# Side-chain swaps in a nanobody against a HigA family antidote protein

The target was the HigA family addiction module antidote protein from a Rhodospirillaceae bacterium.

Target sequence: MPALKPGAHPGQVLDSEFMRPFGLSRAALADAIKVPPSRIGAIVRGERRITAETAMRLSRHLCTTEEFWLRLQAAHDLTKAKAAFGKQVNAQVKPRRTSTREGGPAPEQA

Starting nanobody, numbered sequentially along the chain: QVQLQESGGGLVQAGGSLRLSCAASGSTSSIRISGWYRQAPGKEREFVAGITSRGTPNYADSVKGRFTISRDNDTVYLQMNSLKPEDTAVYYCAALAVLSSLRGEYKRYWGQGTQVTVSS

Co-folded model of the target and the binder:
């Protein structure tokens, strides 16, 4: 099965990679990390962000770091913002330095 | 890069036991969750049991009380007791690795599978 695209909502990653493959229901995860089941449901549906507090709870149970969830959230937020505001930002804000290279190869994007 | 190798499958009579092993090699410290899955002919692959790197297990309802997942270093085991004909399937080992927490990178790896056949 292919991995989720970069910038996917972290709730989609939680559901498709951590919960469903391991038979972990929304209710079971909520009980394990001591949050209301409605929070897990909203996160999985992409309606609620993974906050730092939720990341702490998830990381402890799922054996990740908190940074793992927070980086997924940041990548999603940026992807969403580029789609919504990218043309506007590019039109309104000019770069102060117009270098097309910053030394060495550019970072590869996923 | 993680490679997974299953072993321990075979033919067993109903009521019997088998122990499956999954040896991981490569970048094994990146593995956070390991699991066992099974696929019977004509059916979708289904979750059987999982275990975190800290040893917390989770089981499908159909195997609770009969199967036990455990780990020792880079090897994950599935002890299958009280086997039934409906447990007949190819059993796959899987591992979820976090490749970079700073970049939010993860990958799931699969073994090649081992056949378990439970005769009546």
């Amino acid at each position: 099965m292919p991995a989720l695209k970069p910038g996917a909502h972290p709730g989609q990653v939680l559901d498709s990679e951590f919960m469903r493959p391991f038979g972990l229901s929304r209710a079971a995860l909520a009980d394990a990390i001591k949050v209301p089941p409605s929070r897990i449901g909203a996160i999985v549906r992409g309606e609620r962000r993974i906050t730092a507090e939720t990341a702490m709870r998830l990381s402890r149970h799922l054996c990740t770091t908190e940074e793992f969830w927070l980086r997924l959230q940041a990548a999603h937020d940026l992807t969403k913002a580029k789609a919504a505001f990218g043309k506007q930002v590019n039109a309104q804000v000019k770069p102060r330095r117009t270098s097309t290279r910053e030394g060495g190869p550019a970072p590869e994007q996923a | 890069q993680v490679q997974l190798q299953e072993s321990g499958g075979g033919l067993v009579q109903a009521g019997g036991s088998l122990r499956l092993s999954c040896a991981a090699s490569g970048s094994t410290s990146s593995i956070r969750i390991s699991g066992w899955y099974r696929q019977a002919p004509g059916k979708e692959r289904e979750f059987v049991a999982g275990i975190t790197s800290r040893g917390t297990p989770n089981y499908a309802d159909s195997v609770k009380g009969r199967f036990t997942i455990s780990r020792d270093n880079d090897t994950v085991y599935l002890q299958m007791n009280s086997l039934k004909p409906e447990d007949t399937a190819v059993y796959y080992c899987a591992a979820l690795a976090v490749l970079s927490s700073l970049r939010g990178e993860y990958k799931r790896y699969w073994g090649q599978g081992t056949q378990v056949t439970v005769s009546s």

All structures and binding outcomes here were computed, and none was measured.

## Isoleucine in place of Leu96, valine in place of Ser101

Applied to the starting nanobody, these swaps yielded a looser predicted binder and were dropped. In the binder's CDR3 loop, Leu96 had rested against target Phe18 and Phe22, while Ser101 had hydrogen-bonded to target Thr65. Valine cannot make that bond, and isoleucine branches closer to the backbone than leucine. Either might have mattered, but the mutant could not be placed reliably on the target.

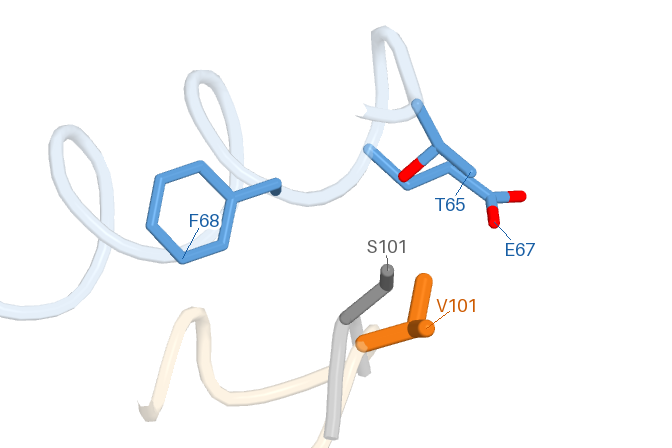
Valine (orange) in place of Ser101 (gray), overlaid on the earlier design's pose, with target Thr65, Glu67 and Phe68 in blue. Each close-up shows one of several predicted models, with close polar atoms joined by dashes; the description keeps to bonds found in a majority of the models.

## Valine in place of Gly104, histidine in place of Arg108

With these CDR3 swaps, predicted binding came out stronger than for the start, and the mutant became the best design so far. Valine packed against target Phe68, Arg71 and Leu72, which glycine had only grazed. Histidine gave up arginine's salt bridge to target Glu17 but hydrogen-bonded to that residue's side chain and backbone, and lay against target Pro21 and Phe22. Better packing at either site could explain the gain.

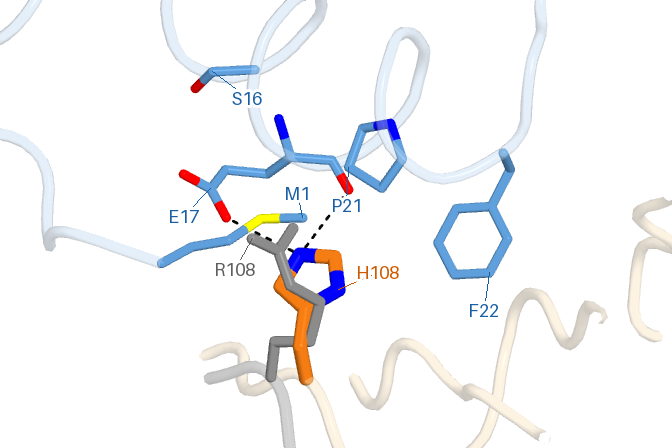
Histidine in place of Arg108, with target Glu17, Pro21 and Phe22.

## Aspartate in place of Arg54, glutamine in place of Leu96

With this pair, the binder was expected to bind far less tightly, so neither swap was kept. In CDR2, aspartate removed a positive charge from beside target Arg60 and hydrogen-bonded to target His61, though arginine's packing was lost. Glutamine reached the backbone of target Glu17 but set a polar amide against target Phe18 and Phe22. Burying an amide means stripping water from it, which may have cost more than the new bond returned.

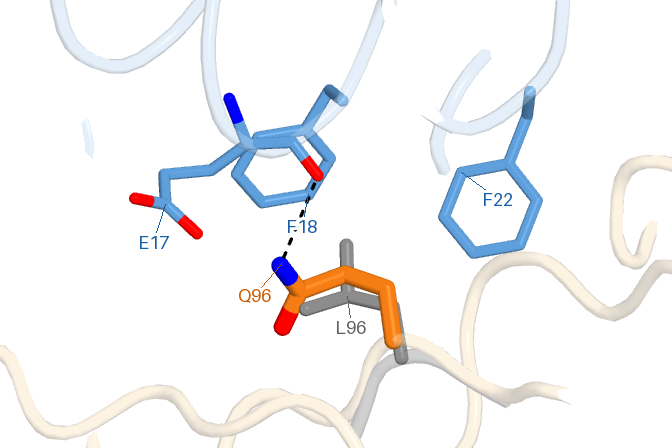
Glutamine in place of Leu96, with target Glu17, Phe18 and Phe22.

## Serine in place of Asn58

Introduced alone, this CDR2 swap improved predicted binding and was carried forward. Asparagine had hydrogen-bonded to the backbone of target Phe22 and Gly23, whereas serine bonded only to Gly23 and packed against it. Nearby, binder Thr56 traded packing on target His61 for a hydrogen bond, and binder Arg54 met His61, its charge no longer close to target Arg60. The shorter side chain probably let the loop settle better.

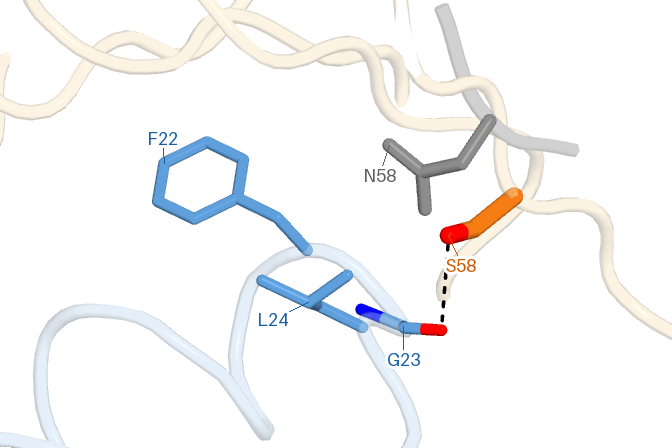
Serine in place of Asn58, with target Phe22, Gly23 and Leu24.

## Phenylalanine in place of Gly35, arginine in place of Gly50

Against the best design so far, this mutant was predicted to be far worse and was discarded. Both glycines, in CDR1 and CDR2 respectively, had lain just within reach of target Phe22. No dependable pose emerged for the mutant, but large side chains plausibly filled the space that this ring needed.

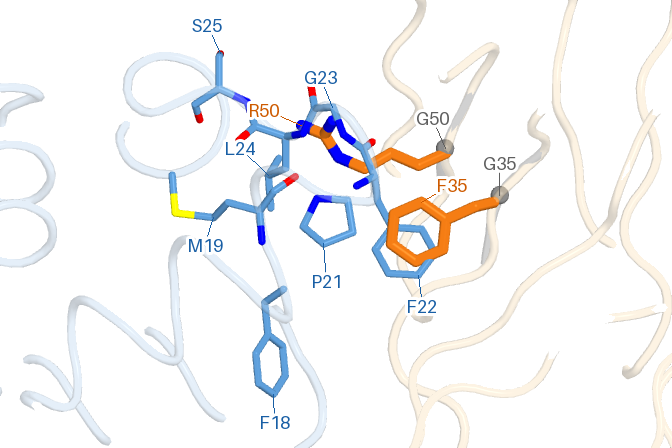
Phenylalanine in place of Gly35 and arginine in place of Gly50, overlaid on the earlier pose, with target Phe18, Pro21, Phe22 and Gly23.

## Phenylalanine in place of Ile33, lysine in place of Tyr106

These swaps yielded a much looser predicted binder and were set aside. Ile33 in CDR1 had contacted target Phe18 and Phe22, and Tyr106 in CDR3 had covered target Val13, Glu17 and Phe68. Lysine might seem a good partner for Glu17, but it lacks tyrosine's broad, flat face. The mutant's placement was too uncertain to show which swap did the damage.

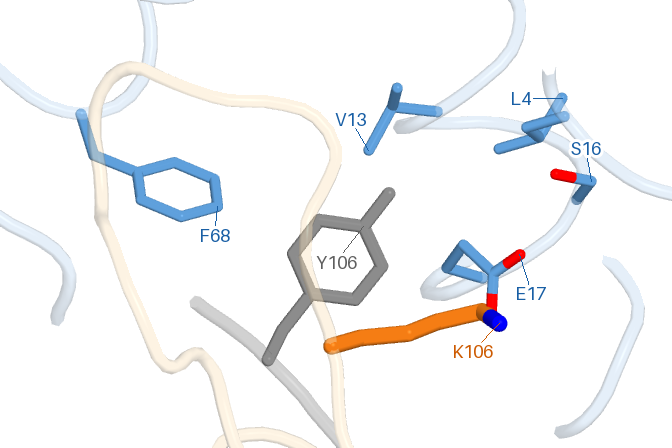
Lysine in place of Tyr106, overlaid on the earlier pose, with target Val13, Glu17 and Phe68.

## Leucine in place of Arg32, tryptophan in place of Ile33

With these CDR1 swaps, computed binding came out far weaker, and the best design so far stood. Leucine touched target Cys63 and Thr64 but lost arginine's hydrogen bond to the Cys63 backbone. Tryptophan held target Phe22 but lost Phe18. Binder Thr56 and Ser58 also lost their bonds to target His61 and Gly23, suggesting that added bulk had dislodged the neighbouring loop.

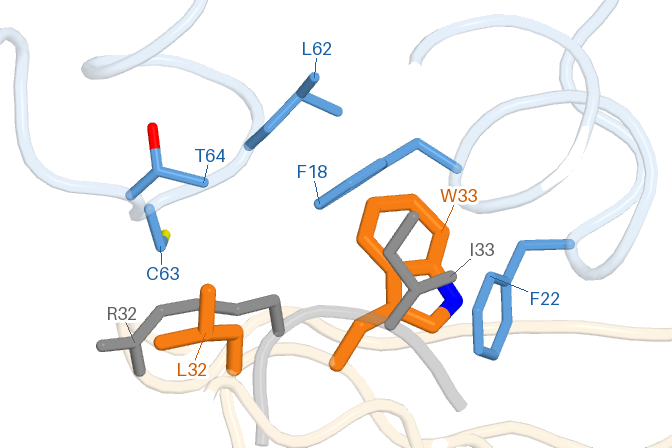
Leucine in place of Arg32 and tryptophan in place of Ile33, with target Phe18, Phe22, Cys63 and Thr64.

## Phenylalanine in place of Ile33

With this swap alone, the binder was expected to bind far less tightly, so isoleucine stayed. The ring packed against target Phe22 and Leu62 instead of Phe18 and Phe22, and the same CDR2 hydrogen bonds disappeared as in the tryptophan mutant. An aromatic ring was apparently too large here, which could also account for the two preceding results.

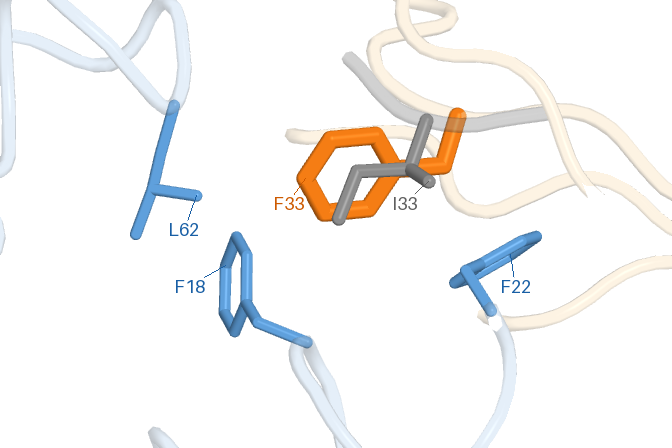
Phenylalanine in place of Ile33, with target Phe18, Phe22 and Leu62.

## Glycine in place of Arg54, serine in place of Val104

Introduced together, these swaps improved predicted binding, and both were kept. Glycine gave up arginine's contacts with target Arg60 and Cys63 but made a backbone-to-backbone hydrogen bond with target His61, while binder Thr52 and Ser53 gained packing on target Leu62. Glycine's flexibility may have let CDR2 draw closer. Serine lost valine's contact with target Arg71, kept Phe68 and Leu72, and bonded to the Phe68 backbone, so either swap could have contributed.

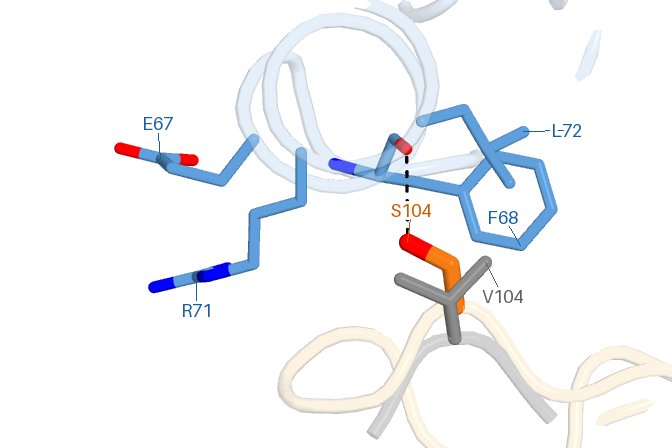
Serine in place of Val104, with target Phe68, Arg71 and Leu72.

## Leucine in place of Ile33, arginine in place of Gly54

Compared with the best design so far, this mutant was predicted to be about equivalent and was not adopted. Leucine kept isoleucine's contacts with target Phe18 and Phe22, suggesting that an aliphatic side chain of the same size fitted. Arginine replaced the backbone bond to target His61 with packing. Its return at no evident net cost cautioned against crediting glycine alone for the previous gain.

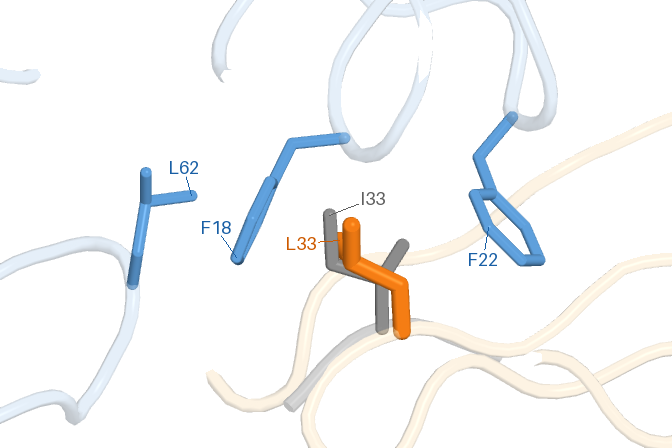
Leucine in place of Ile33, with target Phe18, Phe22 and Leu62.

## Lysine in place of Arg32, aspartate in place of Gly54

These swaps yielded a binder modelled as roughly equal to the best design so far, which was retained. Lysine preserved arginine's hydrogen bond to the backbone of target Cys63, and aspartate replaced glycine's bond to target His61 with its own. Tolerance of aspartate here pointed to glutamine at binder position 96 as the likelier problem when those two were paired.

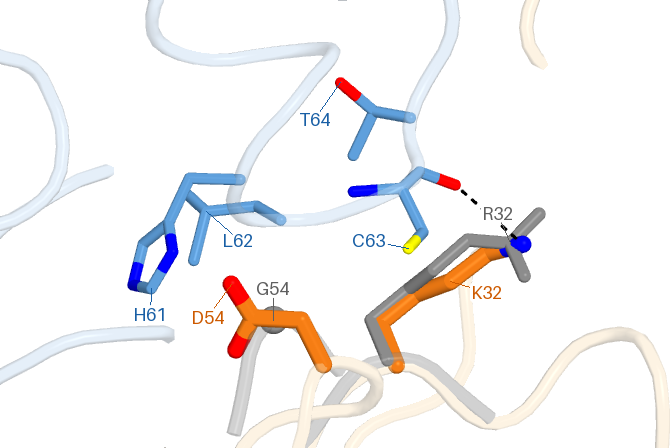
Lysine in place of Arg32 and aspartate in place of Gly54, with target His61, Leu62, Cys63 and Thr64.

## Arginine in place of Ser53, alanine in place of Ser104

With this pair, predicted binding came out weaker, and both serines stayed. Ser53 had lain against target Leu62 and Cys63, whereas arginine kept only Cys63. Alanine still met target Phe68 and Leu72 but had no hydroxyl to bond to the Phe68 backbone. Either loss might have outweighed the packing gained elsewhere in CDR3.

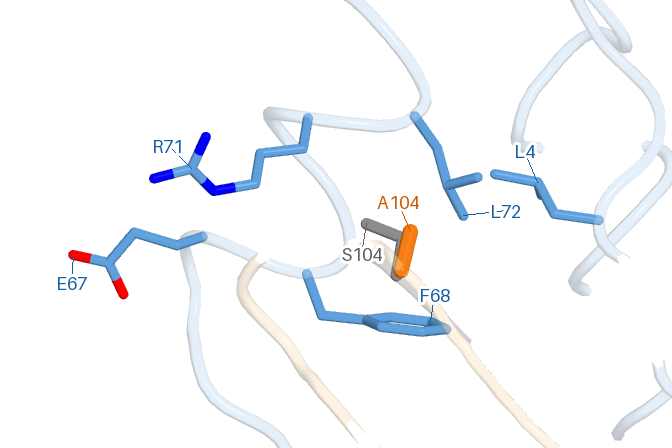
Alanine in place of Ser104, with target Phe68, Arg71 and Leu72.

## Arginine in place of Ser53, asparagine in place of Ser58

With these CDR2 swaps, the binder was expected to bind less tightly, and neither was kept. Arginine again lost target Leu62. Asparagine touched target Gly23 and Leu24 without serine's hydrogen bond to the Gly23 backbone. Since asparagine had already fared worse than serine here, the result did not establish that arginine was harmful by itself.

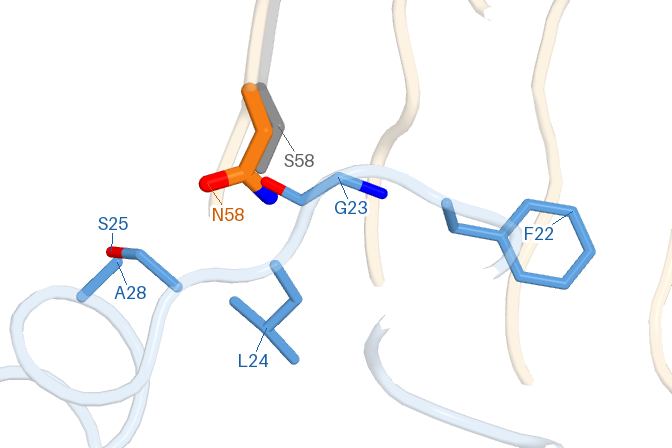
Asparagine in place of Ser58, with target Phe22, Gly23 and Leu24.

## Alanine in place of Gly35, asparagine in place of Ser53

Once introduced, these swaps greatly impaired predicted binding and were dropped. Alanine pressed against target Phe22, which glycine had only brushed. Asparagine lost serine's contact with target Leu62, and binder His108 lost its bond to the side chain of target Glu17. An added contact need not help: even a methyl group may have crowded Phe22, although its effect was not isolated.

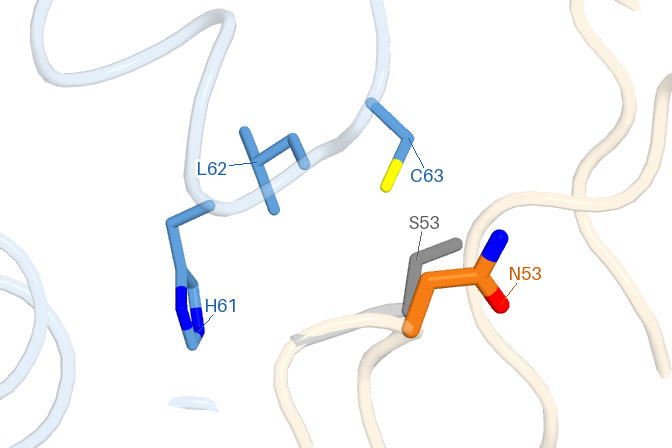
Asparagine in place of Ser53, with target His61, Leu62 and Cys63.

## Leucine in place of Ile33, valine in place of Ser104

Set against the best design so far, this mutant was computed to be about the same and was not taken forward. Leucine again met target Phe18 and Phe22. Valine exchanged serine's bond to the backbone of target Phe68 for packing on target Arg71, seemingly an even trade.

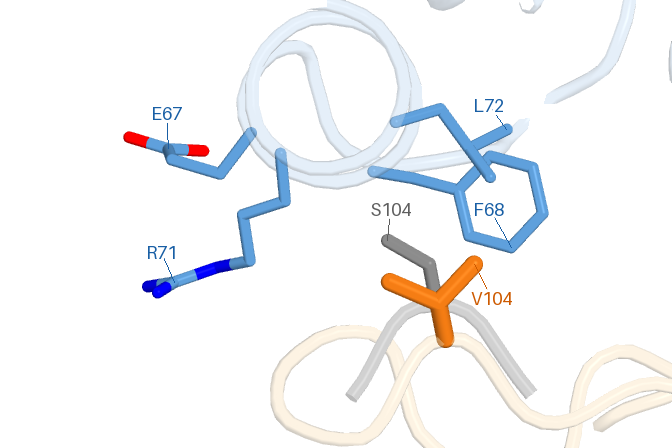
Valine in place of Ser104, with target Phe68, Arg71 and Leu72.

## Serine in place of Thr56, glutamine in place of Leu96

This pair yielded a far looser predicted binder and was rejected. Despite keeping a hydroxyl, serine lost threonine's hydrogen bond to target His61 and scarcely reached the target. Glutamine contacted target Phe18 and Phe22, as leucine had. A second large loss involving glutamine suggested that these rings needed a nonpolar partner, though serine may have shared the blame.

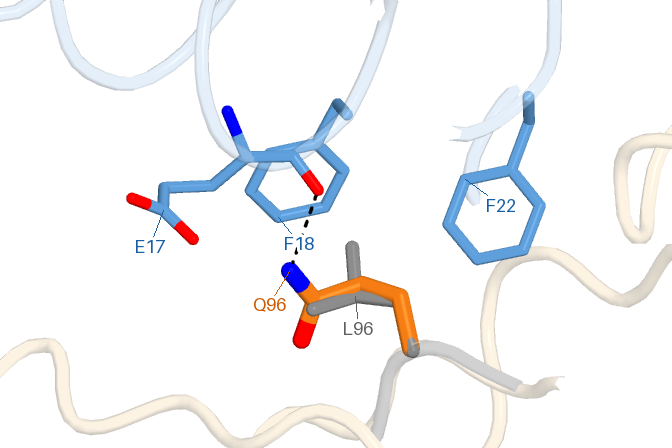
Glutamine in place of Leu96, with target Glu17, Phe18 and Phe22.

## Asparagine in place of Leu96, serine in place of Tyr106

With these CDR3 swaps, modelled binding came out weaker, leaving the best design so far unchanged. Asparagine bonded to the backbone of target Glu17 but again put an amide against target Phe18 and Phe22. Serine lost tyrosine's packing across target Val13, Glu17 and Phe68, and binder Ser101 let go of target Thr65. The loss of nonpolar surface was a likely cause.

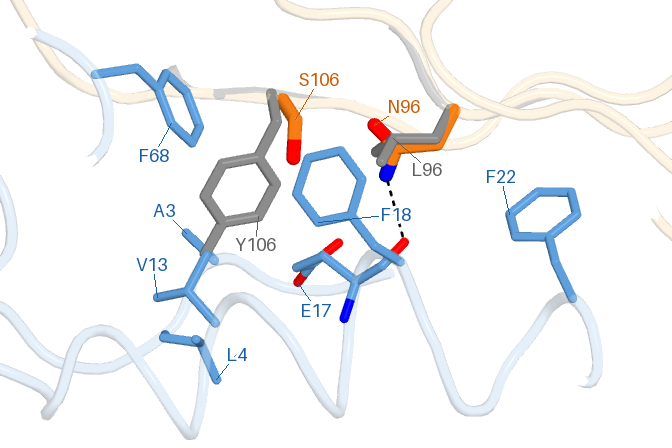
Asparagine in place of Leu96 and serine in place of Tyr106, with target Val13, Glu17, Phe18, Phe22 and Phe68.

## Alanine in place of Arg32, glutamate in place of Leu102

With these swaps, the binder was expected to bind more tightly, and both were kept. Alanine gave up arginine's bond to the backbone of target Cys63 and nestled against target Phe18 and Leu62. Binder Ser53 gained hydrogen bonds to the backbone of target His61 and Leu62, and binder Ala94 reached target Phe22. Glutamate in CDR3, like leucine before it, hardly touched target Arg71. The smaller alanine may have allowed a closer fit, but attraction between glutamate and Arg71 could also have helped.

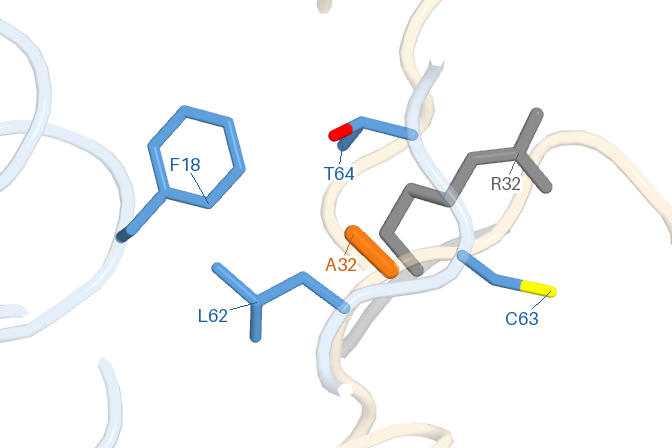
Alanine in place of Arg32, with target Phe18, Leu62, Cys63 and Thr64.

## The resulting design and what the target wanted

That mutant ranked highest in the series and was predicted to bind far better than the start, with a confidently modelled interface. It differed from the starting nanobody by carrying Ala32, Gly54, Ser58, Glu102, Ser104 and His108.

Final sequence: QVQLQESGGGLVQAGGSLRLSCAASGSTSSIAISGWYRQAPGKEREFVAGITSGGTPSYADSVKGRFTISRDNDTVYLQMNSLKPEDTAVYYCAALAVLSSERSEYKHYWGQGTQVTVSS

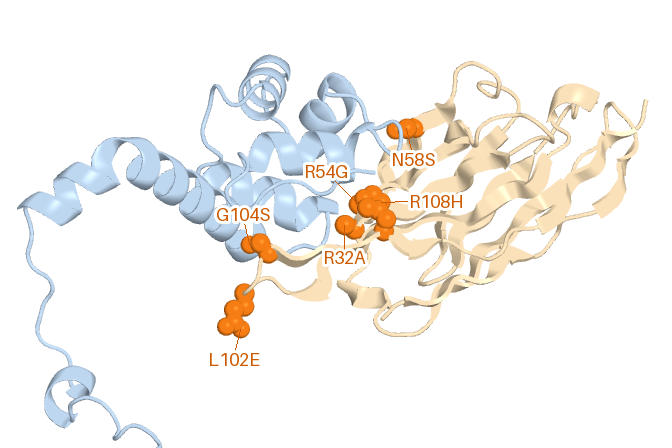
The whole final complex, with the target in pale blue, the binder in pale orange and side chains that differ from the start as orange spheres.

The predictions favored a nonpolar core around target Phe18 and Phe22, with isoleucine or leucine at binder position 33, leucine at 96, and glycines at 35 and 50 that seemed to leave room. Alanine at 32 joined this core, though it was tried only alongside Glu102. In CDR3, they favored Tyr106 across target Val13, Glu17 and Phe68, His108 bonding to target Glu17, Ser101 bonding to target Thr65, and serine or valine at 104 against target Phe68 and Leu72.

In CDR2, the predictions favored small polar side chains: Thr52, Ser53 and Thr56 along target His61 to Cys63, and Ser58 at target Gly23. Binder position 54 was more permissive, accepting glycine, arginine or aspartate in the later mutants.

The clearest thing to avoid was an aromatic ring at binder position 33. The predictions also disfavored asparagine at 58 and, on the weaker evidence of paired swaps, amides at 96, larger residues at 35, 50 and 53, and removal of the ring at 106.